The target was a bacterial N-acetylmuramoyl-L-alanine amidase.

Target sequence: MQLRKETEKIVIHCTATRADQEVNADIVKKWHIQRGFRTIGYHFLINRDGEIETGRDIEEVGAHAYGHNSTSIGVALAGGLDPNGKSADNYTDIQWDILRELLEDLVEQYPGVEIVGHNELSKKDCPCFDVQKWRDENRI

Starting binder sequence: DEELREGIRIFYGYAVEEFKDIGMPPTRENARAVVLEEREYAFVALQRLSDEEIEIVIDELVEILRSQ

Predicted structure:
């Protein structure tokens, strides 16, 4: 287990799944192991019903954002695709509420941490919404 | 070891997409950085390789990227 040297960022992801897909930490772990990872790459997963499941220990280095893994926490929302497999912010009302609460807790734990979407660090659509706009609207 | 070769092939596919997603030039320096980070933090197949074999993976990744 490698420990993060510092916490500069919280990176928001999605699982790139449709609203009707069953997604939980055990399933994401299976997908990541099939991808070749040791285990699930995220630190937190927010399920469709708002349940927070832990992935890697919060102090452990994740596997979720190249170039940022040793300095960031990965938070994933189950979802991100519409029925046609195109990017969508189809998260449930409770997922939005839980994301806000989790981020408020993490910012308190890591003062000065920057919150970004994975799409701010790469050309990916993940997490399929504008994180900075959402933060402004929610005053985070 | 067929399982190991498959794991490395999966890594190559993943790395090609990562270069595209980030927009990195396909230089050996950039390929080395990706291989070493993914070995350190993520990919089990890369962790099974010797340092000499990792250099071969880096060279092959460069060739794959430049053939895109």
């Amino acid at each position: 287990m490698q420990l993060r040297k510092e916490t500069e960022k919280i990176v928001i992801h999605c699982t790139a799944t449709r609203a009707d897909q069953e997604v939980n930490a055990d399933i994401v772990k299976k997908w990541h192991i099939q991808r070749g990872f040791r285990t699930i790459g995220y630190h937190f997963l927010i399920n469709r019903d708002g349940e927070i499941e832990t992935g890697r220990d919060i102090e452990e280095v994740g596997a979720h954002a190249y170039g940022h893994n040793s300095t960031s926490i990965g938070v994933a929302l189950a979802g991100g695709l519409d029925p046609n497999g195109k990017s969508a912010d189809n998260y449930t009302d409770i997922q939005w509420d839980i994301l806000r609460e989790l981020l408020e807790d993490l910012v308190e734990q890591y003062p000065g941490v920057e919150i970004v979407g994975h799409n701010e660090l790469s050309k990916k659509d993940c997490p399929c919404f504008d994180v900075q706009k959402w933060r402004d609207e929610n005053r985070i | 070891d067929e399982e190991l070769r498959e794991g490395i092939r999966i890594f190559y596919g993943y790395a090609v997409e990562e270069f595209k997603d980030i927009g990195m030039p396909p230089t050996r320096e950039n390929a080395r950085a990706v291989v070493l980070e993914e070995r350190e933090y993520a990919f089990v197949a890369l962790q099974r390789l010797s340092d000499e074999e990792i250099e071969i993976v880096i060279d092959e990744l460069v060739e794959i990227l430049r053939s895109q």

All structures, and the effect of every change on binding, were predicted by computation rather than measured.

## Round 1: Asp21Gln and Val44Glu

The Asp21Gln/Val44Glu variant showed poorer predicted binding than the starting binder, which remained the reference. Asp21, in helix 1, had formed a salt bridge with target Lys124, and Val44, in helix 3, had rested against target Arg38. The variant could not be placed reliably, and losing either interaction might have been responsible.

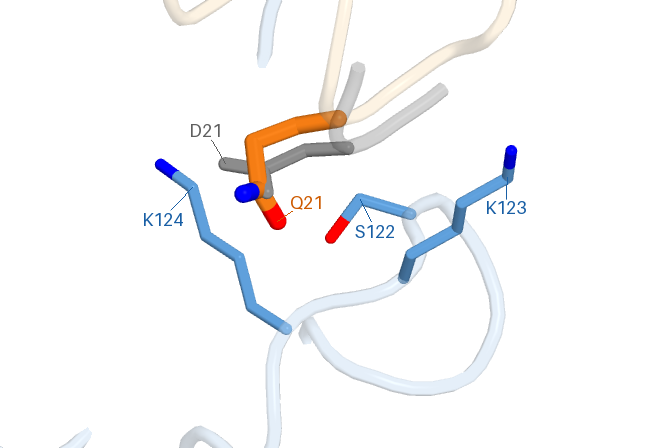
Asp21Gln beside target Lys123 and Lys124, with the old side chain gray, the new one orange and target residues blue. Each close-up shows one of several predicted models, with close polar atoms joined by dashes; the text counts only contacts that most of the models share.

## Round 2: Glu38Arg

Glu38Arg appeared detrimental to predicted binding. Glu38, in helix 2, had only grazed target Tyr66, and the variant's position was uncertain. The contacts offered little explanation, although added positive charge may have suited this arginine-rich site poorly.

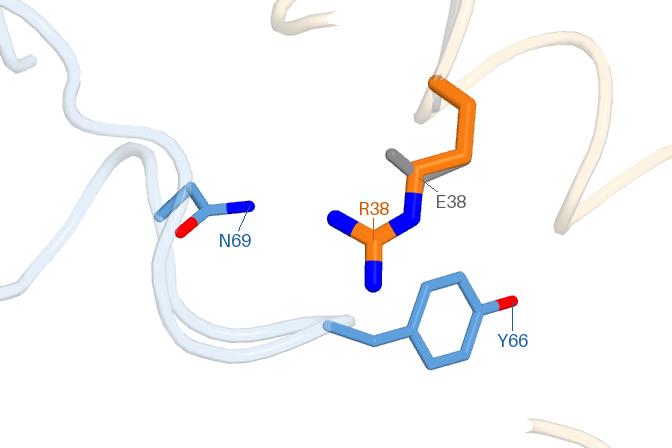
Glu38Arg near target Tyr66 and Asn69.

## Round 3: Glu37Arg

Glu37Arg brought a large loss in predicted affinity. From helix 2, Glu37 had lain against target Tyr66 and hydrogen-bonded to target Asn69 and the Gly67 backbone. No dependable complex emerged, plausibly because arginine cannot replace a carboxylate as a hydrogen-bond acceptor.

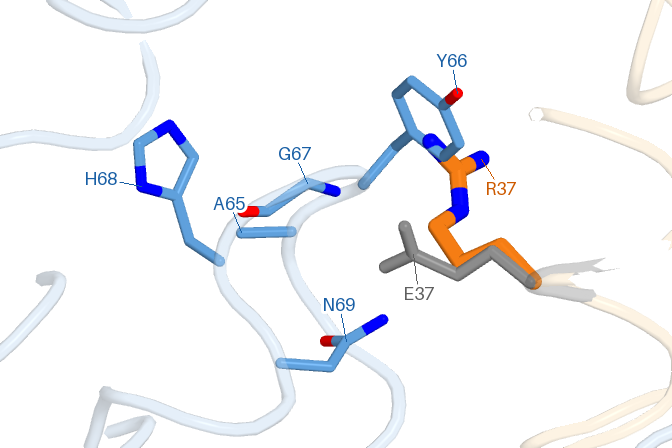
Glu37Arg laid onto the reference pose, with target Tyr66, Gly67 and Asn69.

## Round 4: Tyr14Gln

The Tyr14Gln variant showed weaker modelled binding. Tyr14, in helix 1, had packed against target Arg35 and Phe37. The variant's placement was unresolved, but glutamine probably lacked the broad aromatic surface that suits both neighbors.

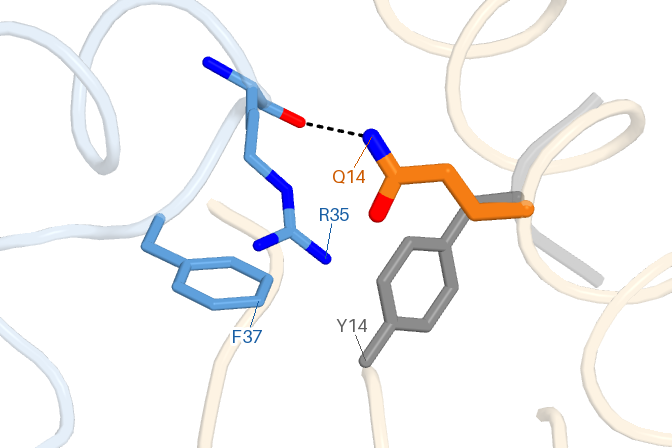
Tyr14Gln beside target Arg35 and Phe37.

## Round 5: Ala33Gly

Ala33Gly appeared beneficial to predicted binding and was carried into the reference. Alanine and glycine alike only brushed target Tyr66 from helix 2. Elsewhere, binder Tyr41 gained a backbone hydrogen bond to target Arg56 and contact with target Asn69, suggesting an indirect benefit from the way the helix settled.

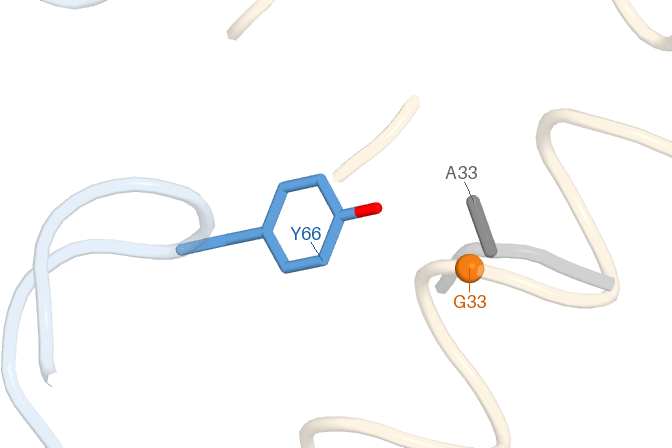
Ala33Gly near target Tyr66.

## Round 6: Glu37Gly and Tyr41Ala

Glu37Gly with Tyr41Ala produced a steep fall in predicted affinity. The changes removed Glu37's hydrogen-bonding carboxylate and the ring of Tyr41, also in helix 2, which had touched target Gln2, Val61, Asn69 and Ser70. No reliable arrangement was found, and the effects could not be separated.

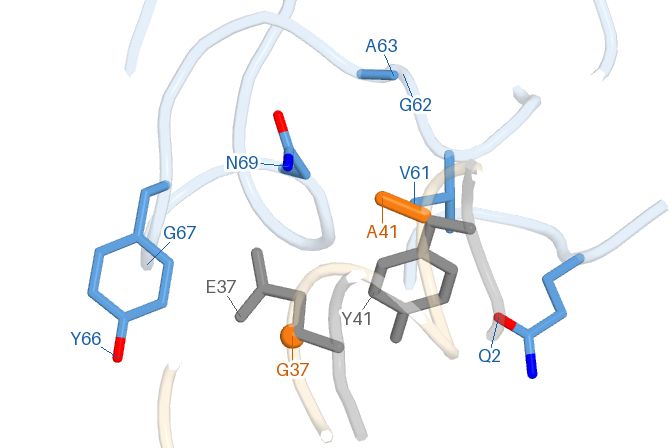
Glu37Gly and Tyr41Ala with target Gln2, Val61, Tyr66, Gly67 and Asn69.

## Round 7: Gly23Ser

The Gly23Ser variant showed poorer computed binding. Gly23, in a binder loop, had scarcely met target Lys123, and the variant had no well-defined placement. Contacts did not explain the loss; the loop may have needed a backbone conformation more accessible to glycine.

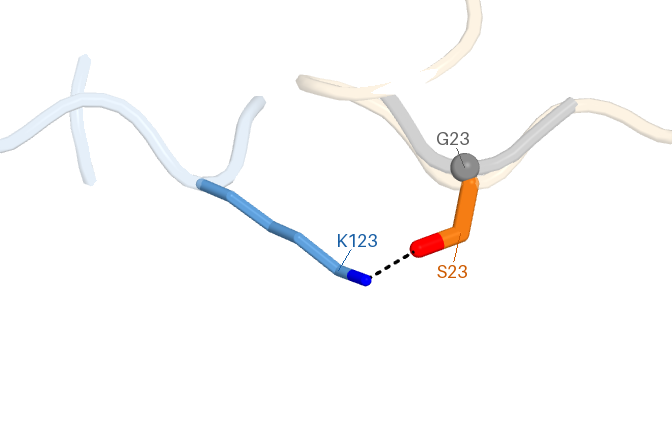
Gly23Ser near target Lys123.

## Round 8: Glu38Thr and Tyr41Asn

Together, Glu38Thr and Tyr41Asn appeared favorable for predicted binding, and both entered the reference. Thr38 packed against target Phe37, which Glu38 had only skimmed, while binder Ala42 lost contact with that ring. Asn41 kept the backbone hydrogen bond to target Arg56 and the contact with Asn69, but exchanged target Gln2, Val61 and Ser70 for Ala63. The smaller side chains may have fitted better, although this round could credit neither alone.

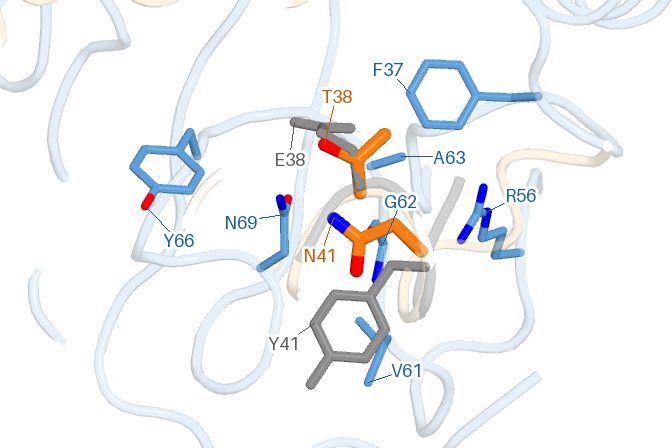
Glu38Thr and Tyr41Asn with target Phe37, Arg56, Ala63 and Asn69.

## Round 9: Gly33Tyr

Gly33Tyr led to a large predicted loss of affinity. Gly33 had made only glancing contact with target Tyr66, and the variant could not be positioned with confidence. Since glycine had also outperformed alanine, this position seemed to favor minimal bulk.

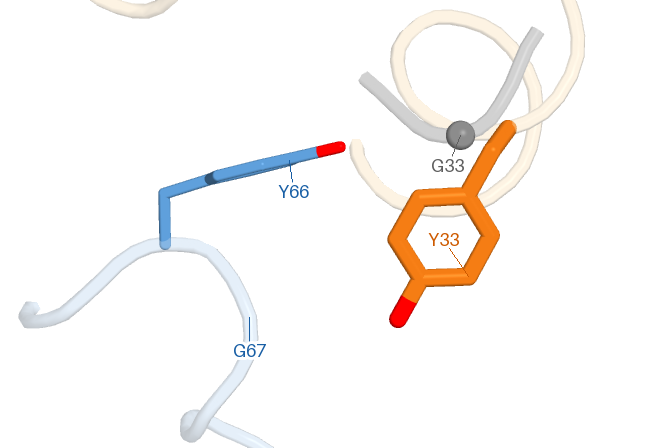
Gly33Tyr beside target Tyr66 and Gly67.

## Round 10: Ala42Gly

The Ala42Gly variant showed much better predicted binding and became the reference. This binder loop residue kept its backbone-to-backbone hydrogen bond with target Arg38 but stopped packing against it. Lost packing could hardly explain the gain; glycine perhaps let the loop make that bond with less strain.

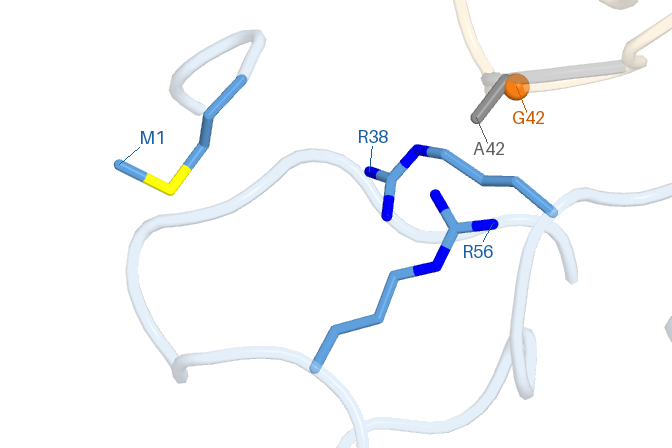
Ala42Gly with target Met1, Arg38 and Arg56.

## Round 11: Thr38Met

Thr38Met appeared harmful to modelled binding. Either side chain lay against target Phe37. However, binder Asn41 lost a hydrogen bond to the target Gly62 backbone, present in the reference by this stage, and touched target Ala63 instead. The longer methionine may have shifted this part of helix 2.

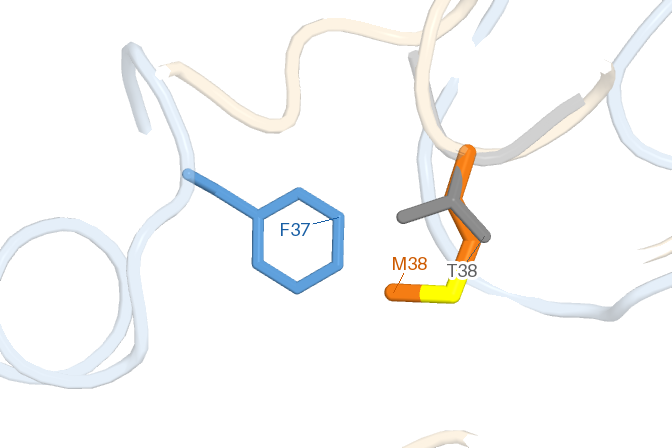
Thr38Met beside target Phe37.

## Round 12: Phe43Val

Phe43Val gave a sharp drop in predicted affinity. From the binder loop, Phe43 had covered target Arg35, Gly36 and Phe37, whereas valine no longer reached Arg35. Binder Asn41 also traded its bond to target Gly62 for contacts with Ala63 and Asn69. Valine was probably too small to span the patch.

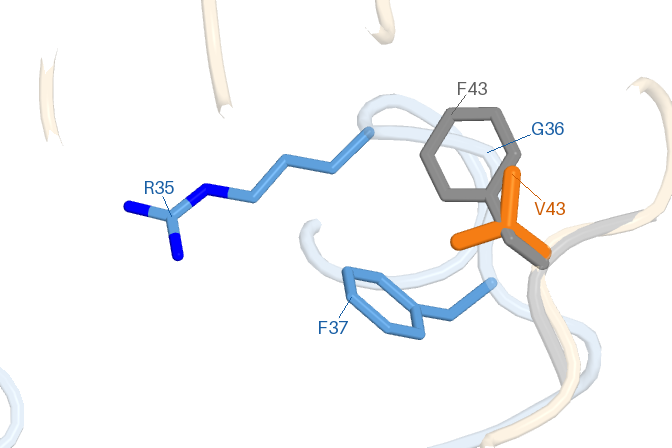
Phe43Val with target Arg35, Gly36 and Phe37.

## Round 13: Ile10Met and Glu37Arg

The Ile10Met/Glu37Arg variant showed far poorer predicted binding. In helix 1, Met10 preserved isoleucine's contact with target Arg35. Arg37 still touched target Tyr66 but lost the hydrogen bonds to Gly67 and Asn69, and binder Asn41 lost its bond to target Gly62. Given round 3, Glu37Arg was the likelier cause.

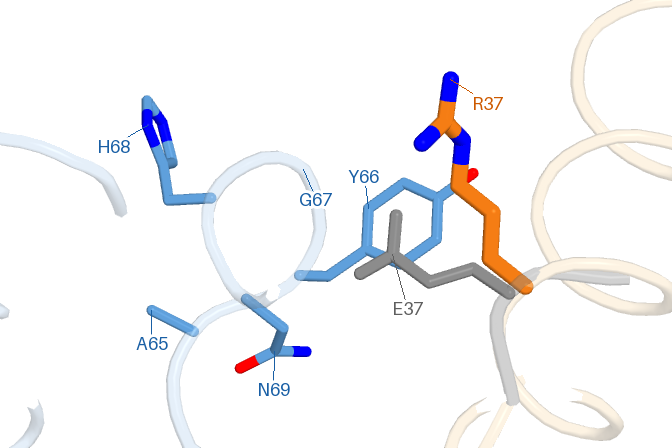
Glu37Arg beside target Tyr66, Gly67 and Asn69.

## Round 14: Ile10Glu and Phe43Glu

Ile10Glu with Phe43Glu appeared highly detrimental to computed binding. Both original side chains had packed against target Arg35, and the variant yielded no trustworthy complex. Negative charge near that arginine apparently could not substitute for nonpolar surface.

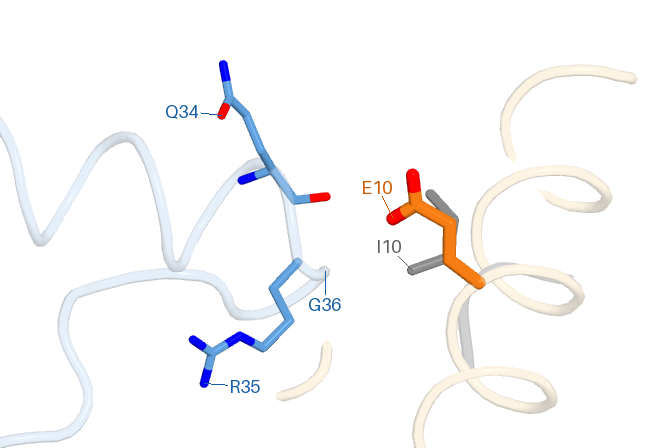
Ile10Glu laid onto the reference pose, with target Gln34, Arg35 and Gly36.

## Round 15: Glu37Lys and Val44Asp

Glu37Lys with Val44Asp caused a large loss in expected affinity. Lysine removed the acceptor for target Gly67 and Asn69, while aspartate replaced the nonpolar side chain against target Arg38. The binding geometry was uncertain, and either change could have contributed.

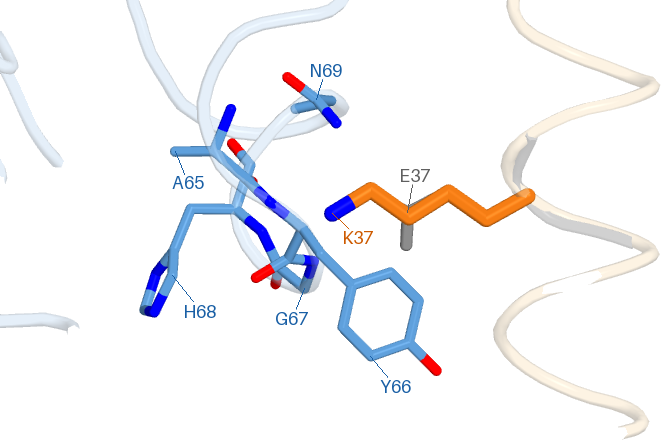
Glu37Lys laid onto the reference pose, with target Tyr66, Gly67 and Asn69.

## Round 16: Asn41Tyr

The Asn41Tyr variant showed much weaker predicted binding. The restored tyrosine kept the backbone hydrogen bond to target Arg56 and contacted Val61 and Asn69, but lacked asparagine's bond to target Gly62. In this background, a compact polar side chain seemed worth more than extra packing.

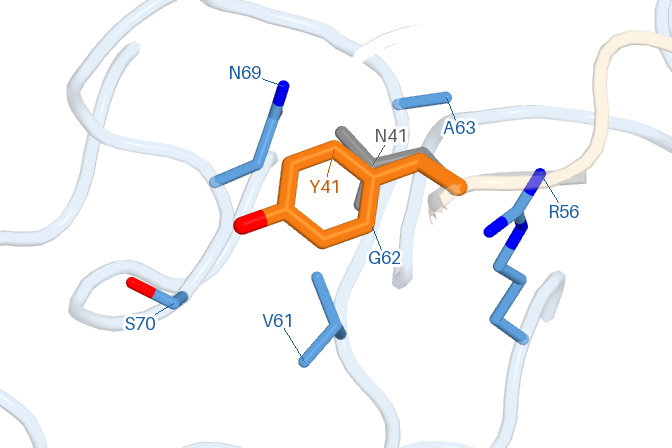
Asn41Tyr with target Arg56, Val61, Gly62 and Asn69.

## Round 17: Gly33Arg and Glu37Asn

Gly33Arg with Glu37Asn appeared strongly unfavorable for predicted binding. The binder adopted a different pose, in which both positions left target Tyr66. Arg33 hydrogen-bonded to the target Gln34 backbone, while Asn37 bonded to target Gln34 and Arg35 in place of Gly67 and Asn69. The new bonds apparently did not compensate for the original arrangement.

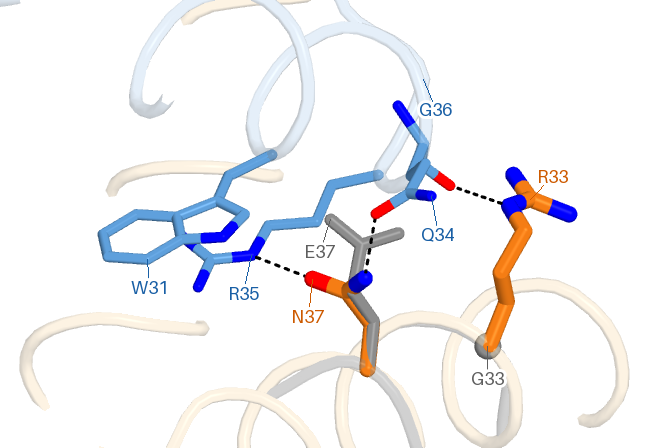
Gly33Arg and Glu37Asn with target Trp31, Gln34 and Arg35, the old binder laid onto the new pose.

## The final design

The best design carried Ala33Gly, Glu38Thr, Tyr41Asn and Ala42Gly. It had a confidently modelled interface and was predicted to bind far better than the starting binder.

Final binder sequence: DEELREGIRIFYGYAVEEFKDIGMPPTRENARGVVLETRENGFVALQRLSDEEIEIVIDELVEILRSQ

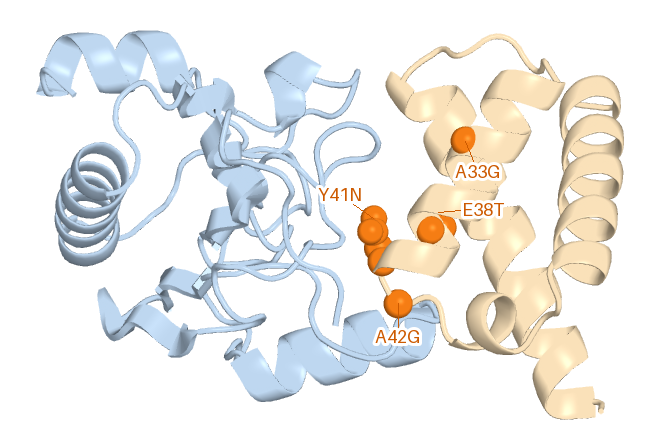
The final complex, with the target pale blue, the binder pale orange and side chains that differ from the start as orange spheres.

The predictions favored a binder that covered target Arg35 and Phe37 with aromatic side chains at positions 14 and 43, flanked by Ile10 and a compact Thr38. They also favored specific polar partners for the target's loops: Glu37 for Gly67 and Asn69, and Asn41 for Gly62. Glycine was preferred at binder positions 23, 33 and 42, probably for clearance or backbone freedom.

The favored interface retained binder Asp21 against target Lys124 and binder Val44 against target Arg38, although neither was changed alone. Binder Ile22, Met24 and Val34 gave target Tyr66 nonpolar neighbors but were never varied. The predictions argued against replacing binder Glu37, removing the rings at 14 and 43, or adding long or bulky side chains at 33, 38 and 41. They also gave no support to swapping nonpolar contacts for acidic residues merely because a target arginine lay nearby.